A two-helix minibinder against the HisH subunit of imidazole glycerol phosphate synthase

The most distinctive residue of this site is a tryptophan on a strand of the target, a broad aromatic surface with both polar and greasy neighbours. The target is HisH, the bacterial glutaminase subunit that supplies ammonia to its partner HisF for histidine biosynthesis. The binder is a 93-residue minibinder. Structures and binding effects here are all computed; nothing was measured in an experiment.

Target sequence: MMIAIIDYNSGNVGSVKNAVERLGFECIVTANAKMILEAEKVIFPGQGRAGSSMEQMKATGLDKVIKSIKNPFLGICLGMQLLSDFSEEDSTKGLSVIEGSVERLDVDLKVPHIGWNKVSLRKIDPLMKGVQDGSFFYFAHSYYFKAKLQNEVAVTNYGRCFASVVHKDNFYGVQFHPEKSGSSGEQLLNNFLNL

Starting binder sequence: NSRPQVKKDGDVLVLKLASVVVKYDKKTRKVRGYLQDEDGNLTLKLEKQMAASATSDEVKAEMANQAINLLLEYFGDKYEDLFKDVFEELQKY

Predicted starting complex, target first:
């Protein structure tokens, strides 16, 4: 089984790679279209800002490659947010894979949202198998995905309620960092890798 | 030592990371976050009364988040790589 972790920006994907390997899976960090399309699972951690990330993906055609993936795909944090139609971050048009927009957290709390917070399950989904309702995950973000109800698997409250887990077709997205979320994060990653 | 340190002291669970100390007292159900000076004196910065119904994970998340908030406020991102470890270390107790 080949797991591809997308890295087009020479960013730090080491935490995700280490988490996958600790679960007993081999993976390759790549931006190569053929490897990504042939991989049985694809993880997109996303790094940096929405605008520059979309510019770099468009420059290499990676945006079209991601849209054409038919195997399970997991976007993490920025990687989830780029699946949207539009992000307020840098006024960026996203991949338009999962309907919705990304908006800045406009709340009377500290931004960015950094820390451990609950994930409340809204529906049964294979990604969340064995993850208890209200389990804590590690968040670090300033923007959130305002998703359509039919695509919301789980939500989190931080001054407002937002989608913390989304799923449409073969595309999954999580706002938190499962690779930094202890046993709950490991369970979620293992579920994804065994889809 | 830069790793999160957790210990039980009777009915009090104590988390320390750098000069930040967070304590949970089971009798009062209060989570308190402090800064510790060079002489070991503690200055109270954060306090939250936990509900009687609060779960162990809710208490530990509050403790972790008080530590994260104080570390961010007084040290910026210097300790950010350790924030994931704080909750995990608390989970051992």
């Amino acid at each position: 089984m080949m797991i591809a972790i997308i890295d087009y920006n020479s960013g730090n994907v080491g935490s995700v790679k280490n988490a996958v390997e600790r679960l007993g899976f081999e993976c390759i960090v790549t931006a190569n279209a053929k490897m990504i399309l042939e991989a049985e699972k694809v993880i997109f951690p996303g790094q940096g800002r929405a605008g520059s990330s979309m510019e770099q993906m468009k420059a290499t055609g990676l945006d079209k490659v991601i849209k054409s993936i038919k195997n399970p795909f997991l976007g993490i944090c920025l990687g989830m947010q780029l699946l949207s139609d539009f992000s307020e971050e840098d006024s960026t048009k996203g991949l338009s894979v999962i309907e919705g927009s990304v908006e800045r957290l406009d709340v009377d709390l500290k931004v960015p949202h950094i820390g451990w917070n609950k994930v409340s399950l809204r529906k049964i989904d294979p990604l969340m198998k064995g993850v208890q309702d209200g389990s804590f995950f590690y968040f670090a973000h300033s923007y959130y995905f305002k998703a359509k109800l039919q695509n919301e698997v789980a939500v989190t409250n931080y001054g407002r309620c937002f989608a913390s887990v989304v799923h449409k077709d073969n595309f999954y997205g999580v706002q938190f960092h499962p690779e930094k979320s202890g046993s709950s994060g490991e369970q979620l990653l293992n579920n994804f890798l065994n889809l | 030592n830069s790793r999160p340190q957790v210990k039980k002291d009777g009915d009090v669970l104590v988390l320390k990371l750098a000069s930040v100390v967070v304590k949970y007292d089971k009798k009062t159900r209060k989570v308190r976050g402090y800064l510790q000076d060079e002489d070991g004196n503690l200055t109270l910065k954060l306090e939250k009364q936990m509900a009687a119904s609060a779960t162990s994970d809710e208490v530990k998340a509050e403790m972790a988040n008080q530590a994260i908030n104080l570390l961010l406020e007084y040290f910026g991102d210097k300790y950010e790589d350790l924030f994931k470890d704080v909750f995990e270390e608390l989970q051992k107790y």

The tryptophan is W116. Around it on the target strands lie I114, G115, K118, F136 and Y138, with K110, K180 and G182 on nearby loops. The starting binder met this surface with two helices. On helix 1, D57, E58 and A61 lay against F136, E58 also formed a salt bridge with K118, the side chain of N65 hydrogen-bonded to the backbone of W116, and L72 covered I114. On helix 2, F83 touched I114 and Y138, K84 rested on K180, F87 sat against W116 and F136, and the side chain of E88 hydrogen-bonded to the backbone of G182. This design was the first baseline.

1. The first candidate carried two helix 1 edits, E58D and L72I. In the baseline, E58 touched F136 and paired its negative charge with K118 of the target, while L72 covered I114. Predicted binding was sharply reduced, and the baseline stayed as it was. The modelled complex was too uncertain for the new contacts to be read. Aspartate keeps the charge but is shorter, so it may have reached K118 less well; the share owed to L72I cannot be separated.

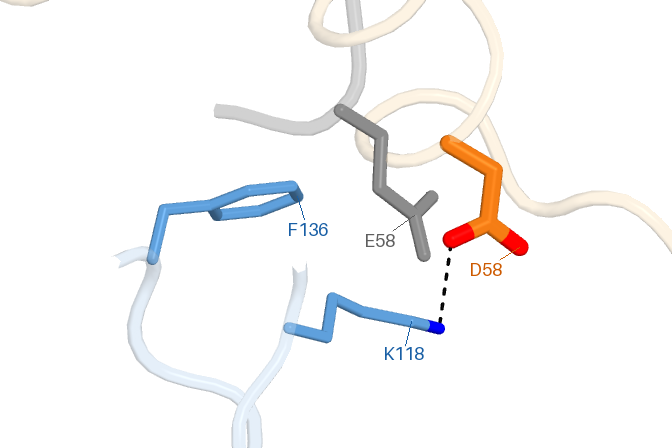
Close-up of E58D near K118 and F136 of the target, with the old side chain in gray, the new one in orange and the target's residues in blue. Dashes in these pictures mark polar contacts in a single prediction; only those that persist from model to model count as bonds in the text.

2. The next candidate made a single edit, N1G, in the loop at the start of the binder. N1 had no lasting contact with the target. The edit was predicted to be beneficial, and G1 was carried into the new baseline. The glycine made no lasting contact either, so the interface does not explain the gain.

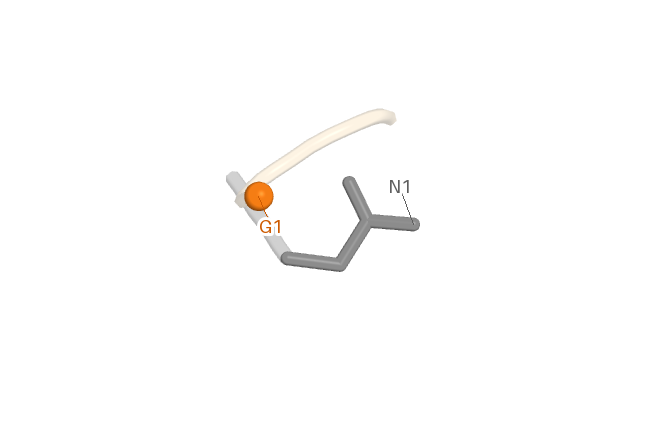
Close-up of N1G, where no target residue is close enough to be drawn.

3. This candidate paired A61S on helix 1 with F87L on helix 2. A61 lay against F136 of the target, and F87 spanned W116 and F136. The pair was predicted to bind much worse, and neither edit was kept. No trustworthy placement of the altered complex emerged, so its contacts are unknown. One plausible reason is that leucine lacks the flat aromatic ring that phenylalanine offers to W116 and F136, but A61S changed at the same time.

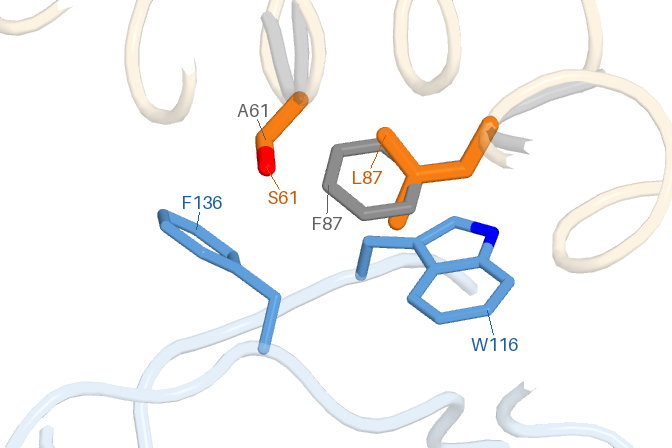
Close-up of A61S and F87L laid onto the earlier design's pose, with W116 and F136 of the target.

4. Two more helix 1 edits followed, N69V and L72Y. N69 only grazed K110 and I114 of the target, whereas L72 sat firmly against I114. The result was a large predicted loss, and the baseline was retained. Y72 still met I114, V69 now rested on K110, and the binder's E73 gained a salt bridge with K110. These contacts look favourable on paper, so they do not explain the loss.

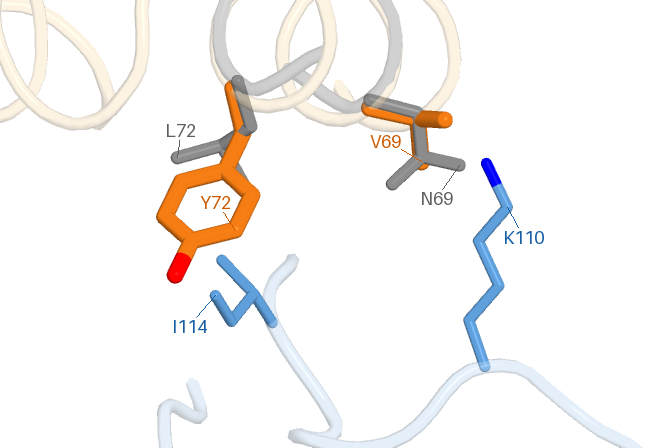
Close-up of N69V and L72Y beside K110 and I114 of the target.

5. Here the neighbouring acids of helix 1 were both edited, D57E and E58L. D57 touched F136; E58 touched F136 and held the salt bridge with K118. Predicted binding was greatly reduced, so both original acids stayed. E57 kept the contact with F136, but L58 made only slight contact with K118 and F136. Leucine has no charge to offer the target's lysine, which probably contributed, although the two edits were not tested apart.

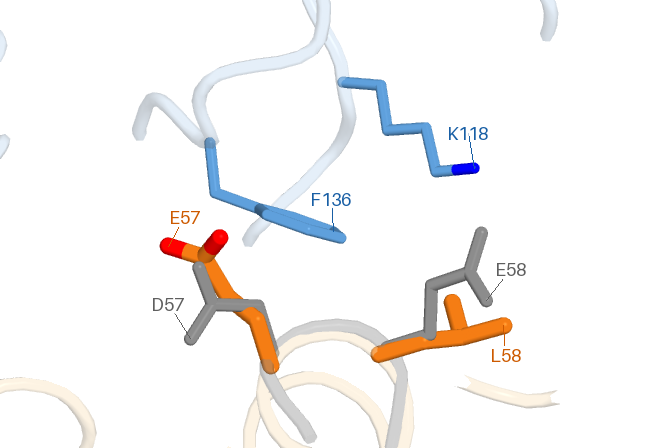
Close-up of D57E and E58L with K118 and F136 of the target.

6. A lone edit on helix 2 came next, E88I. E88 lay against G182 of the target, and its side chain hydrogen-bonded to that residue's backbone. Predicted binding was essentially unchanged, and E88 remained in the baseline. I88 still touched G182 and added contact with W116. The new greasy contact may have roughly paid for the lost hydrogen bond.

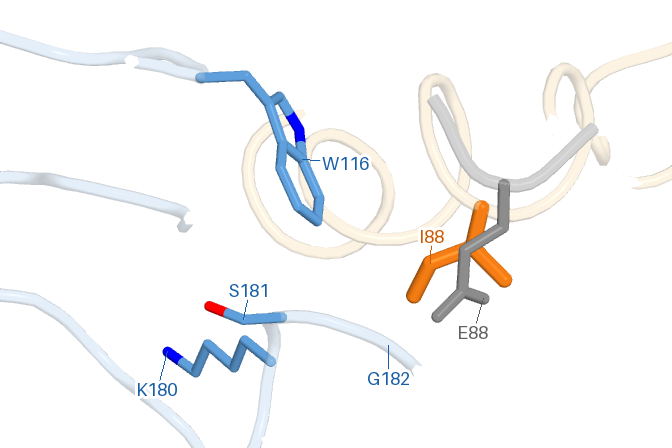
Close-up of E88I with W116, K180, S181 and G182 of the target.

7. The following candidate also made one edit, A64L, on helix 1. A64 had only a glancing contact with W116. The edit was predicted to be strongly deleterious and was dropped. L64 did press more fully against W116, but E58 lost its packing against K118 of the target. The larger side chain probably crowded the interface here; because the edit was made alone, the loss belongs to it.

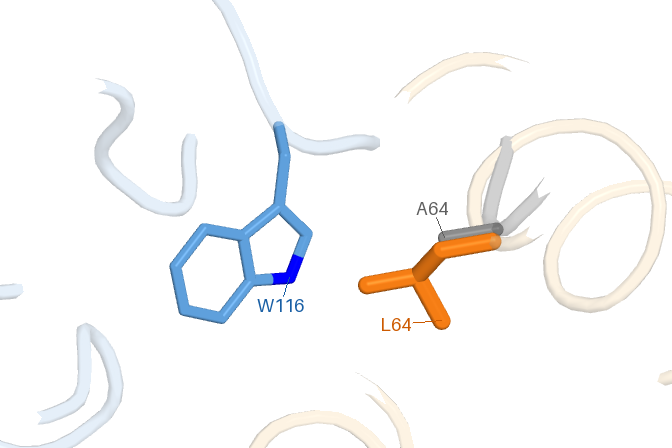
Close-up of A64L beside W116 of the target.

8. This candidate joined E73K on helix 1 to K84S on helix 2. E73 had no lasting contact with the target, while K84 lay against K180. The pair was predicted to bind better, and both edits entered the baseline. K73 also made no lasting contact; S84 kept K180 and added Y138. Removing one of two like charges facing each other may have helped at position 84, but the gain cannot be divided between the edits.

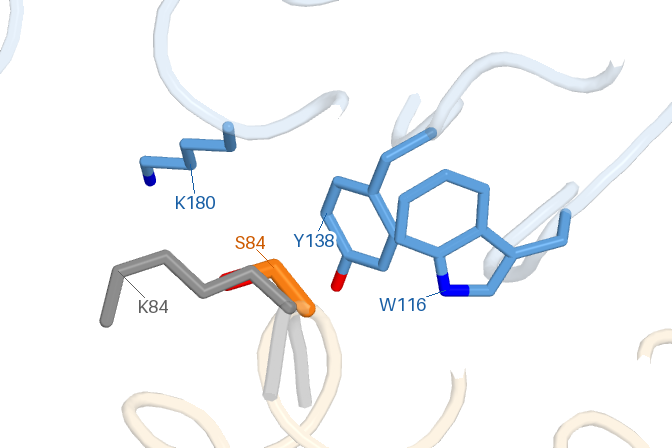
Close-up of K84S with W116, Y138 and K180 of the target.

9. Two tyrosines were then introduced, A61Y on helix 1 and S84Y on helix 2. A61 touched F136 of the target, and S84 touched Y138 and K180. Predicted binding fell heavily, leaving A61 and S84 in place. Y61 reached W116 and F136, and Y84 reached W116 and K180, yet D57 and F87 both lost F136 and E58 lost its packing against K118. The added bulk likely displaced established contacts, though which tyrosine did more is unknown.

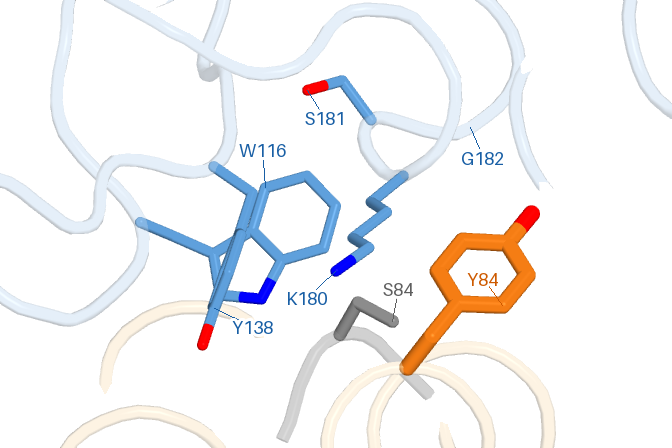
Close-up of S84Y with W116, Y138, K180, S181 and G182 of the target.

10. Position 58 was edited again, this time as E58Y together with F87M. E58 still held its salt bridge with K118 and its contact with F136, and F87 still covered W116 and F136. The combination was predicted to be markedly deleterious, and the baseline did not move. Y58 kept only F136, M87 kept only W116, and E88 lost its packing against G182. Loss of the charge at 58 and of the aromatic ring at 87 are both likely contributors, but neither was isolated.

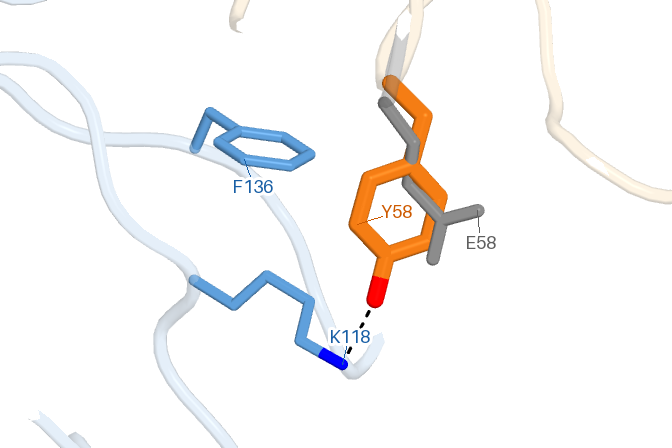
Close-up of E58Y with K118 and F136 of the target.

11. E88I returned on the updated baseline, now accompanied by F75H on helix 1. F75 had no lasting contact with the target; E88 had its side-chain hydrogen bond to the backbone of G182. Predicted binding improved, and H75 and I88 both became part of the baseline. H75 still made no lasting contact, I88 touched W116 and G182, and N65 lost a contact with G115. Since E88I alone had been neutral on an earlier baseline, its role in this gain remains open, as does that of F75H.

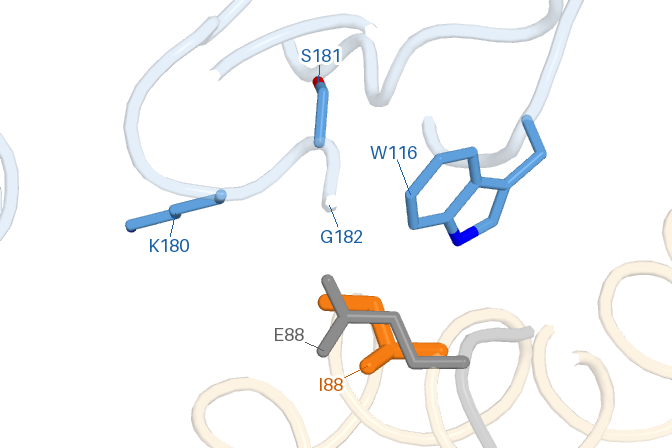
Close-up of E88I with W116, K180, S181 and G182 of the target.

12. Two greasy helix 1 residues were exchanged for other greasy ones, I68L and L72F. I68 sat against I114 of the target, and L72 against K110 and I114. The candidate was predicted to bind worse, so I68 and L72 stayed. L68 made only light contact with I114, G115 and Y138, and F72 had no steady contact at all. The replacements were still hydrophobic, so the loss probably reflects shape and size rather than polarity.

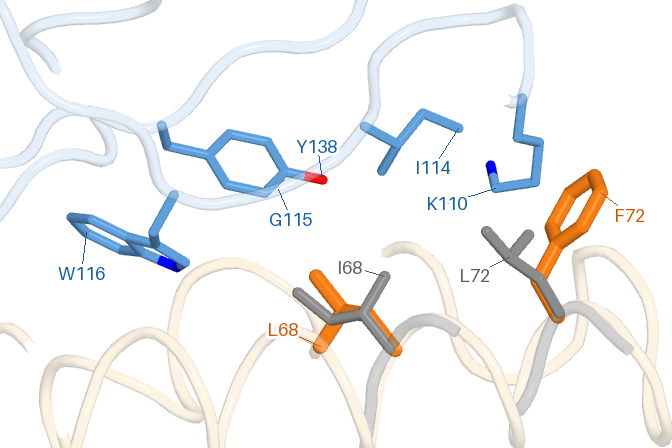
Close-up of I68L and L72F with K110, I114, G115, W116 and Y138 of the target.

13. A single edit, S84P, tested helix 2 where S84 touched Y138 and K180 of the target. It was predicted to be about neutral, and serine was kept. P84 met the same two residues, which fits the lack of change. Proline is usually poorly tolerated inside helices, so this prediction deserves some caution.

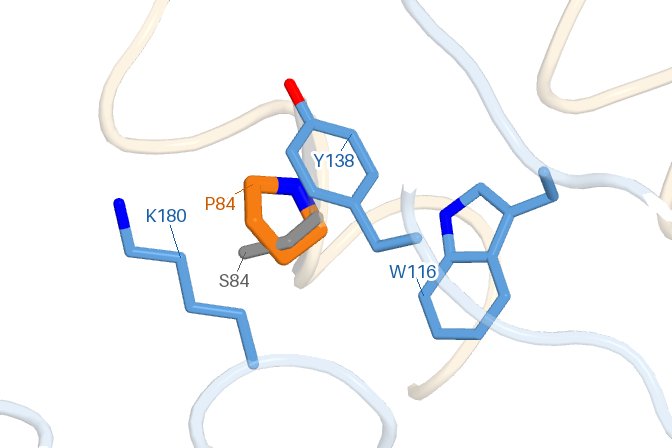
Close-up of S84P with Y138, K180 and W116 of the target.

14. The same position was edited again as S84W, together with F83L. F83 covered I114 and Y138 of the target; S84 touched Y138 and K180. Predicted binding was much the same as before, and the baseline was left alone. L83 kept Y138 but lost I114. W84 touched W116, Y138 and K180, its own backbone hydrogen-bonded to W116, and N65 regained G115. Gains at one position may have offset a loss at the other.

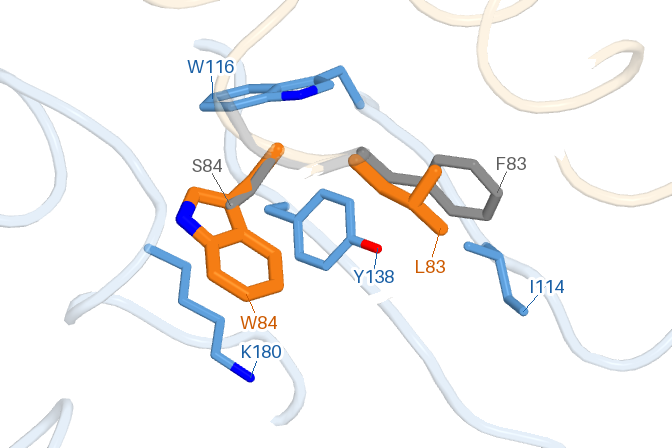
Close-up of F83L and S84W with I114, W116, Y138 and K180 of the target.

15. This candidate combined N65Y on helix 1 with E80D on helix 2. N65 lay against W116, and its side chain hydrogen-bonded to that residue's backbone; E80 only skimmed Y138. Predicted binding was severely reduced, and neither edit was adopted. The model gave no dependable arrangement from which to read new contacts. Tyrosine is much larger than asparagine and may not have fitted in its place, but E80D leaves some doubt.

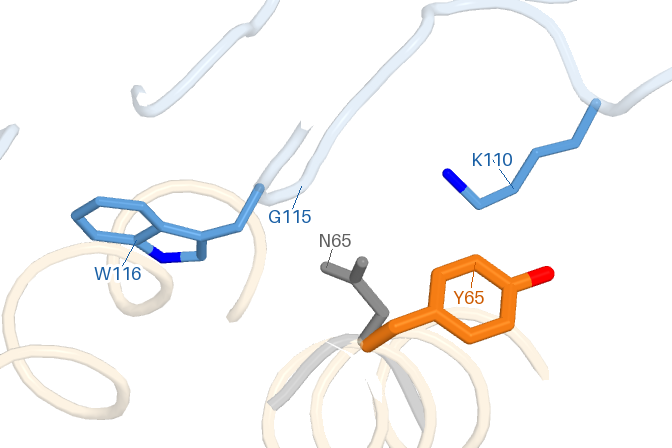
Close-up of N65Y laid onto the earlier design's pose, with K110, G115 and W116 of the target.

The overall best design was therefore the baseline carrying N1G, E73K, K84S, F75H and E88I. It was predicted to bind far better than the starting design, with a confidently modelled interface.

Final binder sequence: GSRPQVKKDGDVLVLKLASVVVKYDKKTRKVRGYLQDEDGNLTLKLEKQMAASATSDEVKAEMANQAINLLLKYHGDKYEDLFSDVFIELQKY

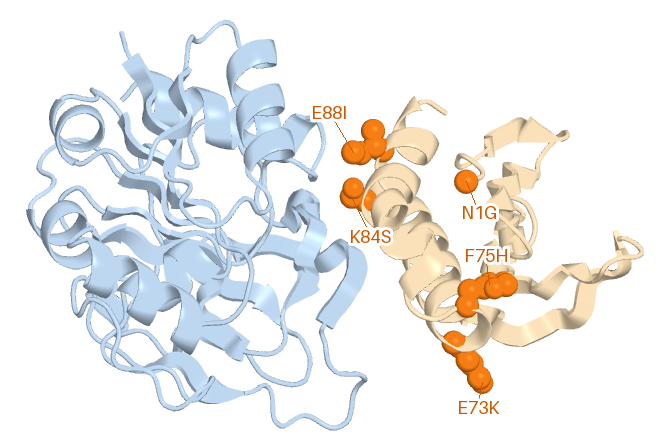
The whole final complex, with the target in pale blue, the binder in pale orange and the side chains that differ from the start shown as orange spheres.

What this target wants, as far as the predictions go, is a close-fitting pair of helices around W116 and F136. At position 58 they favor glutamate, whose charge and length suit K118: aspartate, leucine and tyrosine all accompanied large losses, though always alongside another edit. At 87 they favor phenylalanine against W116 and F136, since leucine and methionine fared badly, again in company. Position 65 appears to need a compact polar side chain that can hydrogen-bond to the W116 backbone.

Small residues are favored where the helix runs close to the target. The clearest case is A64, where leucine alone was costly; A61 probably belongs with it, as serine and tyrosine both came with large losses. I68 and L72 are best left as they are to cover I114, because even similar greasy replacements went with worse predictions. F83 seems less strict, although its only edit was paired.

Position 84 is tolerant: serine, proline and, in a pair, tryptophan gave similar predictions, while tyrosine failed only alongside A61Y. A lysine facing K180 is best avoided. At 88, isoleucine can replace glutamate by touching W116 and G182. Finally, three of the five retained edits, at 1, 73 and 75, touch no target residue, so positions outside the interface are worth testing too, even when the contacts cannot say why they help.